The target is an outer membrane protein beta-barrel domain-containing protein from Sphingobacteriaceae.

Target sequence: MKKILLTLALFSGAFSVYAQTNEVESIDEDILKPNKRSFSTELNVNPFNGDLKLNNAINQIKVRYFAQENLALRLGVTANATGDLVDYNNPYGTNSSFYKNERSSTTLGLNFGIEKHFKGTRRLSPYIGADLSLVNKSTKQTITNNGTTITRKGAWVSYYYPDNGSAQQQMTETGYTRYGLNLLAGFDFYIARHFYFGYEFNFGFNKTKNQQLEETQTGTGATNPQFKPETNSSYYSFGSNLQNGIRLGFIF

Starting binder sequence: HHHDDIEVLAASVGMDDDGTIIIQLVVLSDDDADDEEFDEDIDEGEQILEAALGRPVKFEVIRLN

Modelled complex:
């Protein structure tokens, strides 16, 4: 049997925020929930992916500012970058040959919104909220084949040669821009001083606009691009976001 | 002594072979902290999170001196 244990360490290191309220604090007071003007930072971790890779485990980094004890502004950030390189350089036979294929993909996301917290218990703070999301995925592929360089943006393209010499192209990793409006509900549970965990359920609507593939060739034997797929398309989706994992965070 | 004498320095999330979610907490506390009250808070946290996730949840506490 395989034990799958995904470990994420949250650093409680001093994230110092300028605070004007150090004047008269009761050191005996048992304050677990945020006060007005408090900040929180948190990670959203999905243990159900089962992968040990860090980029699969962290869904989002989020900061909240409590404008009131029961009202917070929220800013979430997602970022992912992947890439690979395939490089073949002679010695395939006696002829020199040079081939390089570089591919990269960068996804950046922002969520901005508000939360309203309700009276719970001393440790439990349920909330509802709404946010706006903006996600941009950019892609780049650069192929160098001897003296010819092909640069693609908007998608990666692979050529597939099935038997009998019929060439086929397929696009992978298409770029896009996505706009969304999300409704959310969740809770904070303050298990210790300045530390909480929670869970959040999202439900929303978004519109995705795919990017147009653009190709440029340079160098020896360069030609004008012939591949002009219609990728400038849009679609809508509506539903719950079950990619939310466990929220772990600190108040300061 | 309050349970607020315990400070969480780090946390991790994992899953064992049985599908139980394991949350490890690295805490800083002195030797005479009130473990009984903290254990009750841990139990409450496990129950709440288990209800939310629909899976068993267990906290593992690692204490530093």
């Amino acid at each position: 049997m395989k034990k799958i244990l995904l470990t994420l360490a949250l650093f409680s290191g001093a994230f110092s925020v300028y605070a004007q309220t150090n004047e008269v604090e009761s050191i005996d007071e048992d304050i677990l929930k945020p006060n007005k003007r408090s900040f929180s930072t948190e990670l959203n971790v999905n243990p159900f992916n089962g992968d040990l890779k860090l980029n699969n485990a962290i869904n989002q980094i989020k900061v909240r500012y409590f404008a009131q004890e029961n009202l917070a502004l929220r800013l979430g950030v997602t970022a992912n970058a992947t890439g690979d390189l395939v490089d073949y350089n002679n010695p395939y036979g006696t002829n020199s040959s040079f081939y390089k294929n570089e591919r990269s993909s960068t996804t950046l996301g922002l969520n901005f919104g508000i939360e309203k917290h309700f009276k719970g218990t001393r440790r439990l703070s349920p909330y509802i909220g709404a946010d706006l999301s903006l996600v941009n995925k950019s892609t780049k592929q650069t192929i160098t084949n001897n003296g010819t360089t092909i640069t693609r943006k908007g998608a990666w393209v692979s050529y597939y040669y099935p038997d009998n010499g019929s060439a086929q192209q397929q696009m992978t990793e298409t770029g896009y821009t996505r706009y969304g409006l999300n409704l959310l509900a969740g809770f904070d549970f303050y298990i210790a001083r300045h530390f909480y965990f929670g869970y959040e359920f999202n439900f929303g609507f978004n519109k995705t606009k795919n990017q147009q593939l653009e190709e440029t060739q340079t160098g020896t034997g360069a030609t004008n691009p012939q591949f002009k797929p219609e990728t400038n398309s849009s679609y809508y989706s509506f539903g719950s976001n079950l990619q939310n994992g466990i929220r772990l965070g600190f108040i300061f | 002594h309050h349970h607020d004498d315990i400070e969480v320095l780090a946390a991790s999330v994992g899953m064992d072979d049985d599908g139980t979610i394991i949350i490890q907490l690295v805490v800083l506390s002195d030797d005479d902290a009130d473990d009984e009250e903290f254990d009750e808070d841990i139990d409450e946290g496990e129950q709440i999170l288990e209800a939310a996730l629909g899976r068993p949840v267990k906290f593992e506490v690692i204490r530093l001196n």

All structures and outcomes described here come from computation, and none has been measured in the laboratory.

The first mutant, V13W with M15D, is inferior by the score to the starting design, which remains the incumbent. In the binder's first strand, Val13 lies against target Pro47 and Leu248, while Met15 contacts target Pro47 and Phe48. The mutant cannot be placed reliably, but a bulky ring or a charge may fit this nonpolar patch poorly.

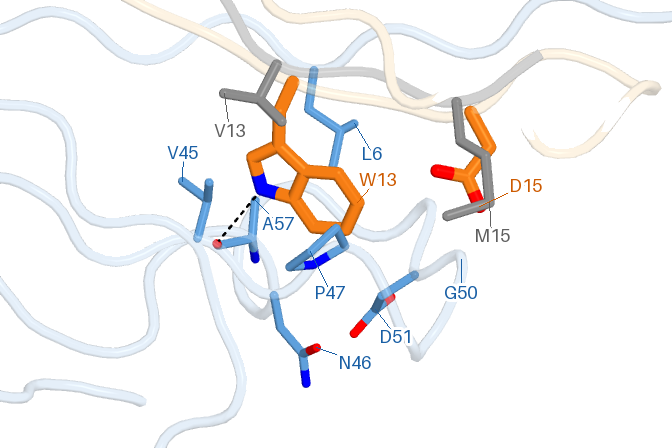
V13W and M15D near target Val45 and Pro47, with old side chains in gray, new ones in orange and target residues in blue. Dashes in these pictures mark polar contacts in a single prediction; some don't hold up in repeat predictions, and the text doesn't count them.

Combining H3F, D4Y, V8M and V13I is predicted to diminish binding. In the incumbent, loop residues His3 and Asp4 make a hydrogen bond and a salt bridge, respectively, to target Arg122, and Val8 rests on target Phe195. The mutant's position is uncertain, and no single change can be blamed.

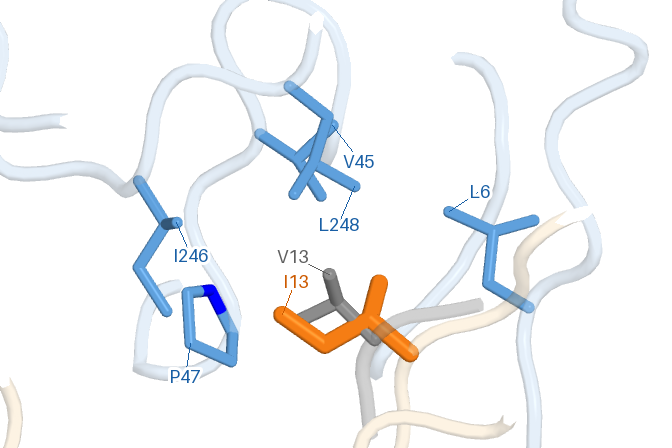
V13I among target Val45, Pro47 and Leu248.

E44K with R55L is inferior by the score. The binder's helical Glu44 normally lies on target Phe189, and its loop residue Arg55 on target Phe48. No dependable complex emerges, though leucine may lack arginine's reach.

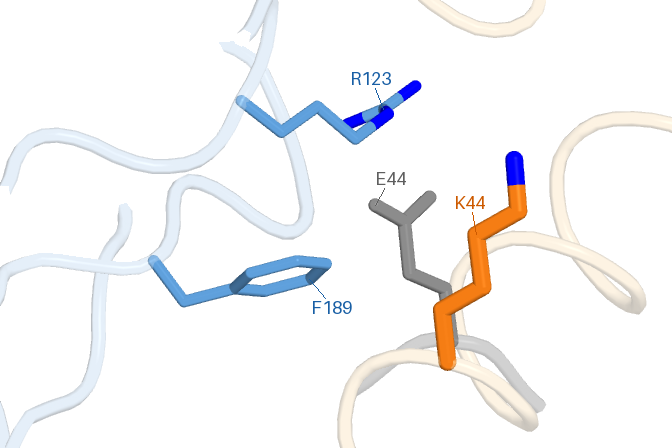
E44K beside target Arg123 and Phe189.

S12A with D41N is predicted to boost binding, and this mutant becomes the incumbent. Binder position 12 gives up its contact with target Thr7. On the helix, neutral Asn41 still lies against target Arg123, with a hydrogen bond replacing the salt bridge. Binder Asp4 switches from target Arg122 to Arg193 and leaves the like-charged target Asp30, which may contribute to the gain.

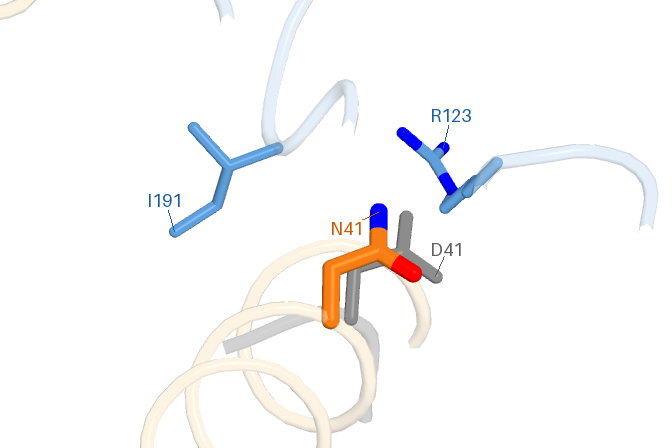
D41N with target Arg123 and Ile191.

Together, A11D, M15D and R55L are predicted to diminish binding sharply, and the binding mode is unresolved. Binder Ala11 grazes target Phe195 and Leu248, while Met15 and Arg55 share target Phe48. Putting carboxylates against such greasy surfaces probably costs hydration without offering a polar partner.

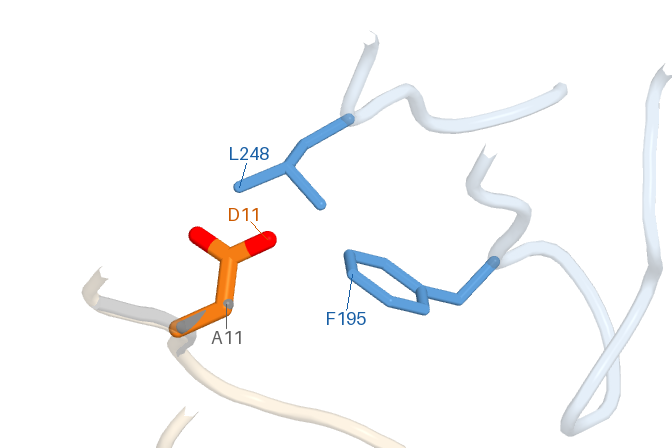
A11D near target Phe195 and Leu248, overlaid on the earlier design's pose.

The mutant carrying G45A and F59L is inferior by the score. On the binder's helix, Ala45 presses on target Phe189 and Phe197, which glycine only brushed. In the third strand, however, Leu59 hardly reaches target Ile191 and Phe197, both contacted by the original phenylalanine. Losing that ring, along with binder Asp4's salt bridge, may outweigh the new packing.

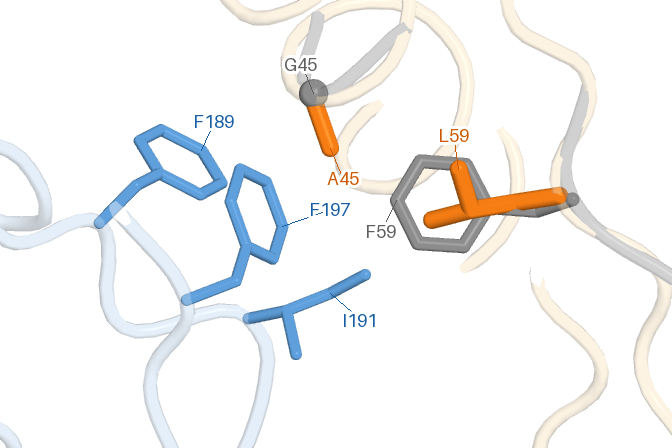
G45A and F59L with target Phe189, Ile191 and Phe197, the old binder overlaid on the new pose.

E37D with A52Y proves far inferior by the score. In the incumbent's helix, Glu37 pairs with target Arg122 and Arg123, and Ala52 nestles against target Phe187 and Tyr199. With no trustworthy structure, one can only infer that aspartate is too short or tyrosine too large.

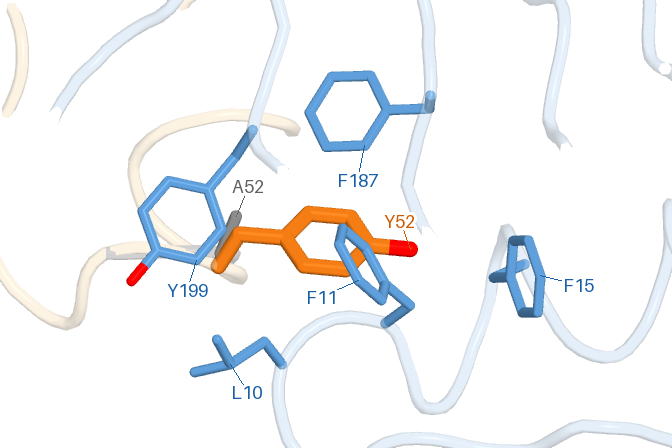
A52Y near target Phe187 and Tyr199, overlaid on the earlier design's pose.

D4K with L49M leaves predicted binding essentially unchanged, so the incumbent stays. Binder Lys4 forfeits the salt bridge to target Arg193. Flexible Met49 on the helix keeps leucine's contact with target Phe197 and extends to Phe187, Gly198 and Ile246. The effects may cancel, or both may be small.

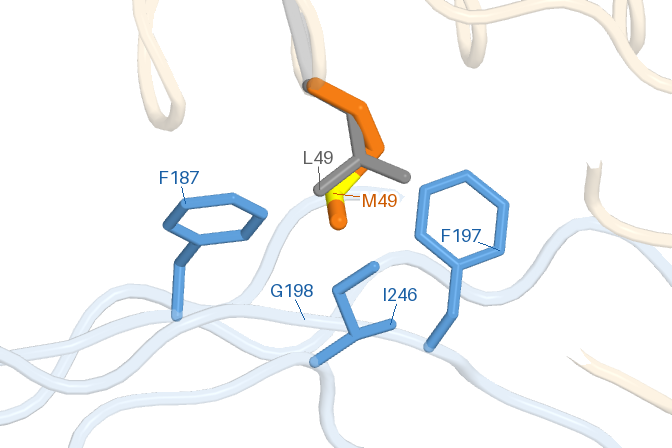
L49M among target Phe187, Phe197, Gly198 and Ile246, the old binder overlaid on the new pose.

A large drop in binding is predicted for G45V with F59M, and the model finds no convincing placement. Branched valine may crowd target Phe189 and Phe197 where glycine lets the helix lie close, while methionine lacks the flat ring that meets target Ile191 and Phe197.

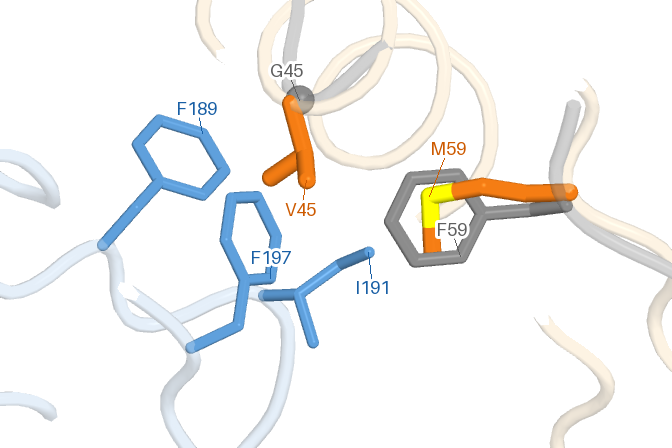
G45V and F59M near target Phe189, Ile191 and Phe197, overlaid on the earlier design's pose.

The combination of H1A, E44L, G45I and A52L is far inferior by the score. Binder His1 has no regular partner, but the other positions face target Phe187, Phe189, Phe197 and Tyr199. Although the mutant's docking is uncertain, enlarging Gly45 and Ala52 plausibly holds the helix off these rings.

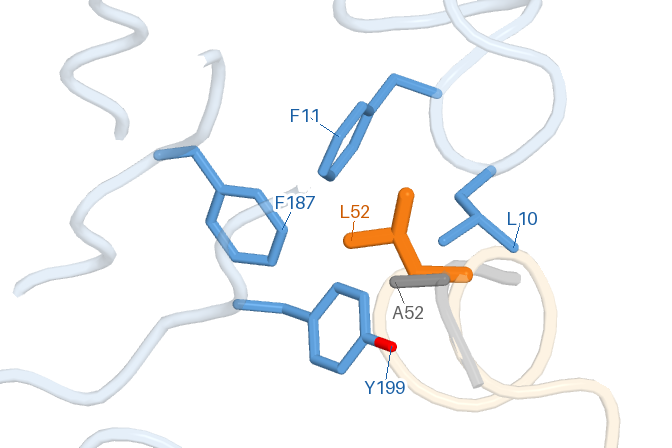
A52L beside target Phe187 and Tyr199, overlaid on the earlier design's pose.

E44K, A52S and F59D are jointly predicted to diminish binding, with no reliable complex to inspect. The original residues all lean on target aromatics: Glu44 on Phe189, Ala52 on Phe187 and Tyr199, and Phe59 on Phe197. A hydroxyl at binder position 52 and a charge at 59 probably suit those surfaces poorly.

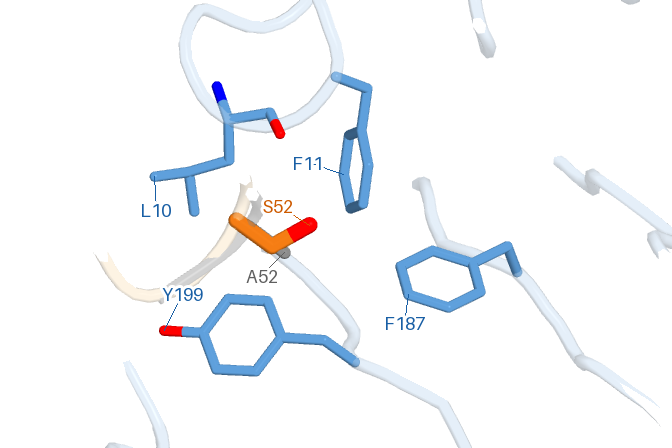
A52S beside target Phe187 and Tyr199, overlaid on the earlier design's pose.

Next, I6V, V13A, L25I and E37L give a mutant that is inferior by the score. Binder Val6 still skims target Ala192 and Arg193, and Ile25 in the second strand keeps target Phe195. Ala13 retreats from target Val45, Pro47 and Leu248. Leu37 cannot pair with target Arg122 and Arg123, and binder Asp4's salt bridge also disappears, so lost charge pairing is a possible cause.

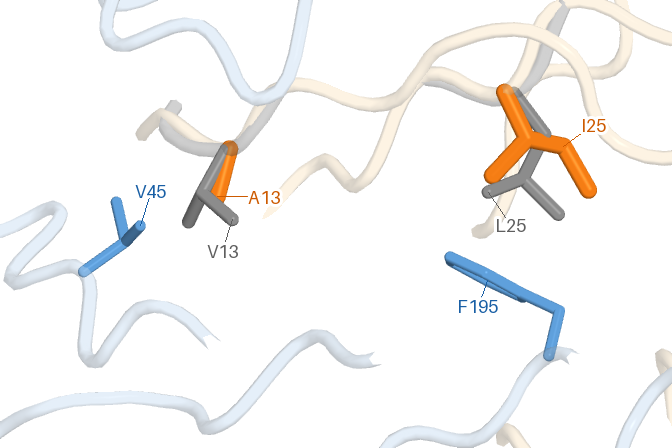
V13A and L25I with target Val45 and Phe195, the old binder overlaid on the new pose.

I42Y with A52L is predicted to diminish binding greatly. The binder's helical Ile42 ordinarily meets target Ile191, and Ala52 meets target Phe187 and Tyr199. The mutant's orientation is undetermined, but the result again suggests little room at position 52, although the tyrosine could also be responsible.

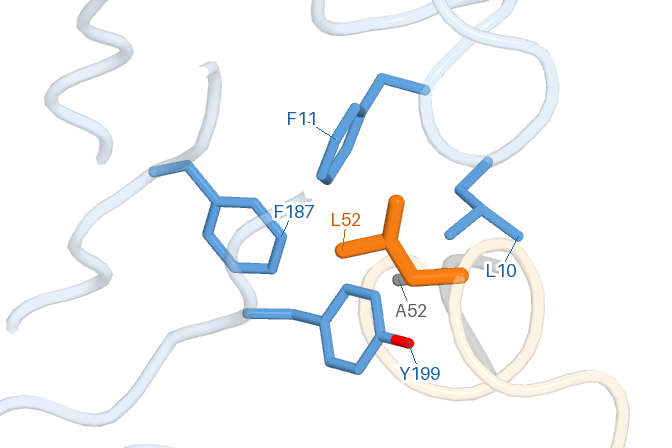
A52L near target Phe187 and Tyr199, overlaid on the earlier design's pose.

D4G with I6L is level with the incumbent by the score and is not kept. Binder Gly4 loses the salt bridge to target Arg193, Leu6 remains at the fringe of target Ala192 and Arg193, and Ile21 gains contact with target Ile246. As with D4K, the salt bridge appears dispensable.

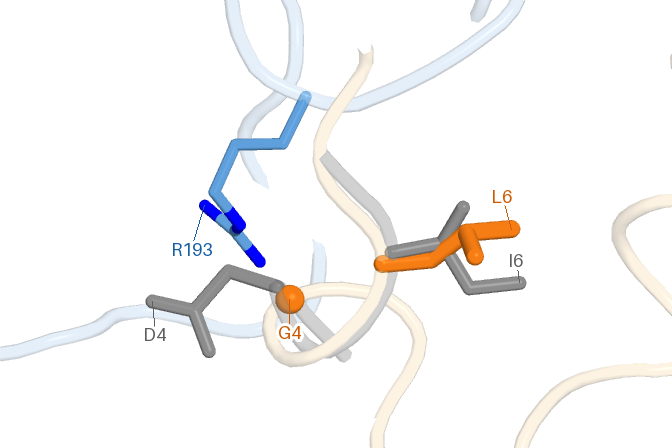
D4G and I6L near target Arg193, the old binder overlaid on the new pose.

The mutant with L9V and L53T is superior by the score and takes over as incumbent. Binder Val9 lightly touches target Ala9 and Phe250, where leucine had no lasting contact. The shorter Thr53 keeps target Tyr199 but releases Ile246, which binder Ile21 now contacts. The surfaces may settle together better, though these modest shifts do not clearly explain the gain.

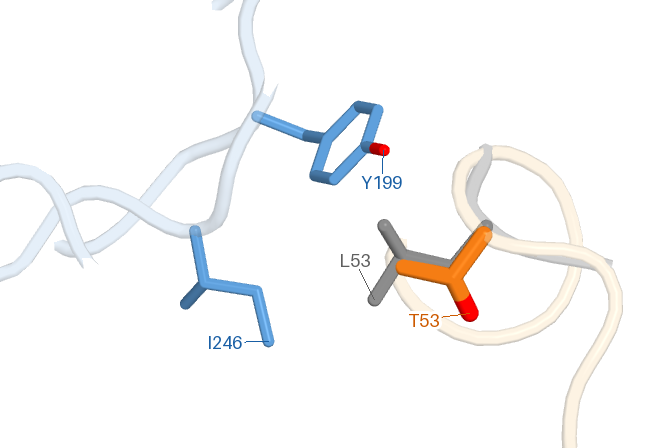
L53T with target Tyr199 and Ile246, the old binder overlaid on the new pose.

H3D with V13A makes no appreciable difference to predicted binding, and the incumbent stands. Binder Asp3 forms salt bridges with target Arg122 and Arg123, where histidine had no stable partner. Ala13 loses valine's packing against target Val45 and Leu248 and a backbone hydrogen bond to target Leu6, perhaps offsetting the benefit.

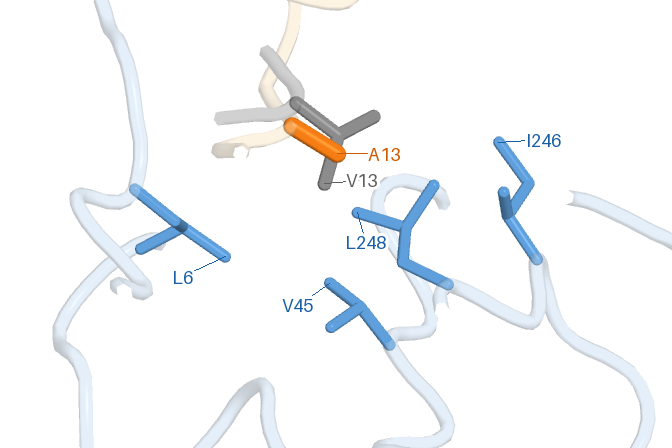
V13A among target Leu6, Val45, Ile246 and Leu248.

H3D, A12G, V13A and S29A together are predicted to boost binding, and all pass into the new incumbent. Binder Asp3 pairs with target Arg123, and Ala13 contacts target Val45. Gly12 trades packing on target Leu6 for glancing contact with Thr7, Leu8 and Leu248, while position 29 stays off the interface. Comparison with the previous mutant points to A12G, S29A or both, at least in this setting; glycine may let the strand sit more comfortably.

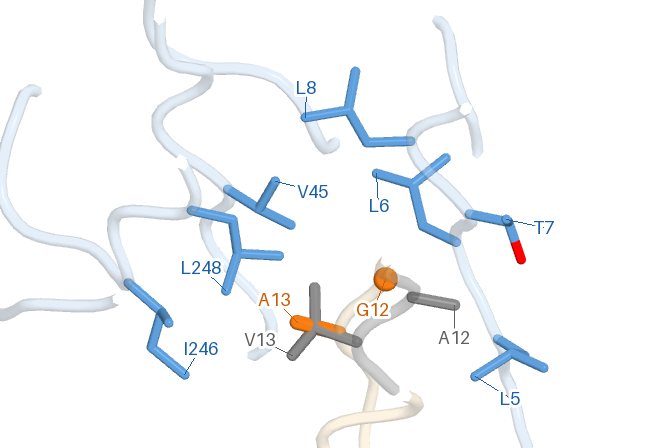
V13A and A12G near target Leu6, Thr7, Leu8, Val45 and Leu248.

The mutant with V26Y, D31P and E46R is superior by the score and replaces the incumbent. None of these positions, in the binder's second strand, a loop and the helix, holds a persistent target contact before or after. Elsewhere, binder His1 and Asp3 engage target Arg122 and Asp17 meets target Met1, while Glu37 loses target Arg123, Ala13 loses Val45 and Phe59 loses Ile191. The contacts leave the gain unexplained, though proline might stiffen the loop.

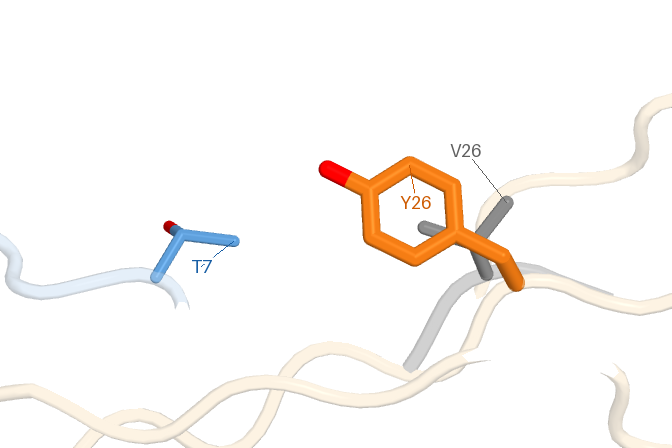
V26Y near target Thr7.

This last mutant is the best overall, far superior to the start by the score, and its interface is predicted with confidence. It carries H3D, L9V, S12G, V13A, V26Y, S29A, D31P, D41N, E46R and L53T.

Final sequence: HHDDDIEVVAAGAGMDDDGTIIIQLYVLADPDADDEEFDENIDEGRQILEAATGRPVKFEVIRLN

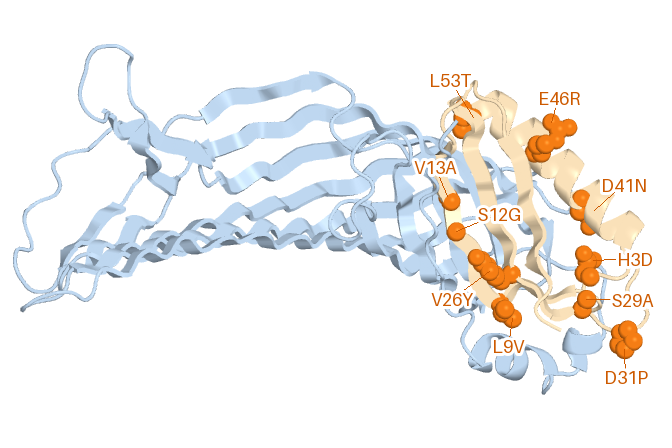
The final complex, with the target in pale blue, the binder in pale orange and side chains that differ from the start as orange spheres.

Against this target, the predictions favor a close, largely nonpolar fit to the aromatic residues of its strands. Binder Ile48, Leu49, Ala52 and Phe59 cover target Phe187, Phe189, Phe197 and Tyr199, supported by Glu44 on Phe189, Thr53 on Tyr199 and Ile42 on Ile191. Binder Val8, Ala11 and Leu25 surround target Phe195, Met15, Ile21 and Arg55 meet target Phe48, and Ile21 and Ile23 contact target Ile246. At the charged edge, acidic binder Asp3 and neutral, polar Asn41 suit target Arg122 and Arg123, whereas the acid at binder position 4 seems optional.

The predictions also favor keeping the binder small at positions 12 and 13, with glycine at 45, alanine at 52, an aromatic ring at 59 and glutamate at 37. They disfavor bulk at 45 and 52 and carboxylates at 11, 15 and 59. Because every mutant combines changes, these preferences are inferred from patterns and are not established for any position alone.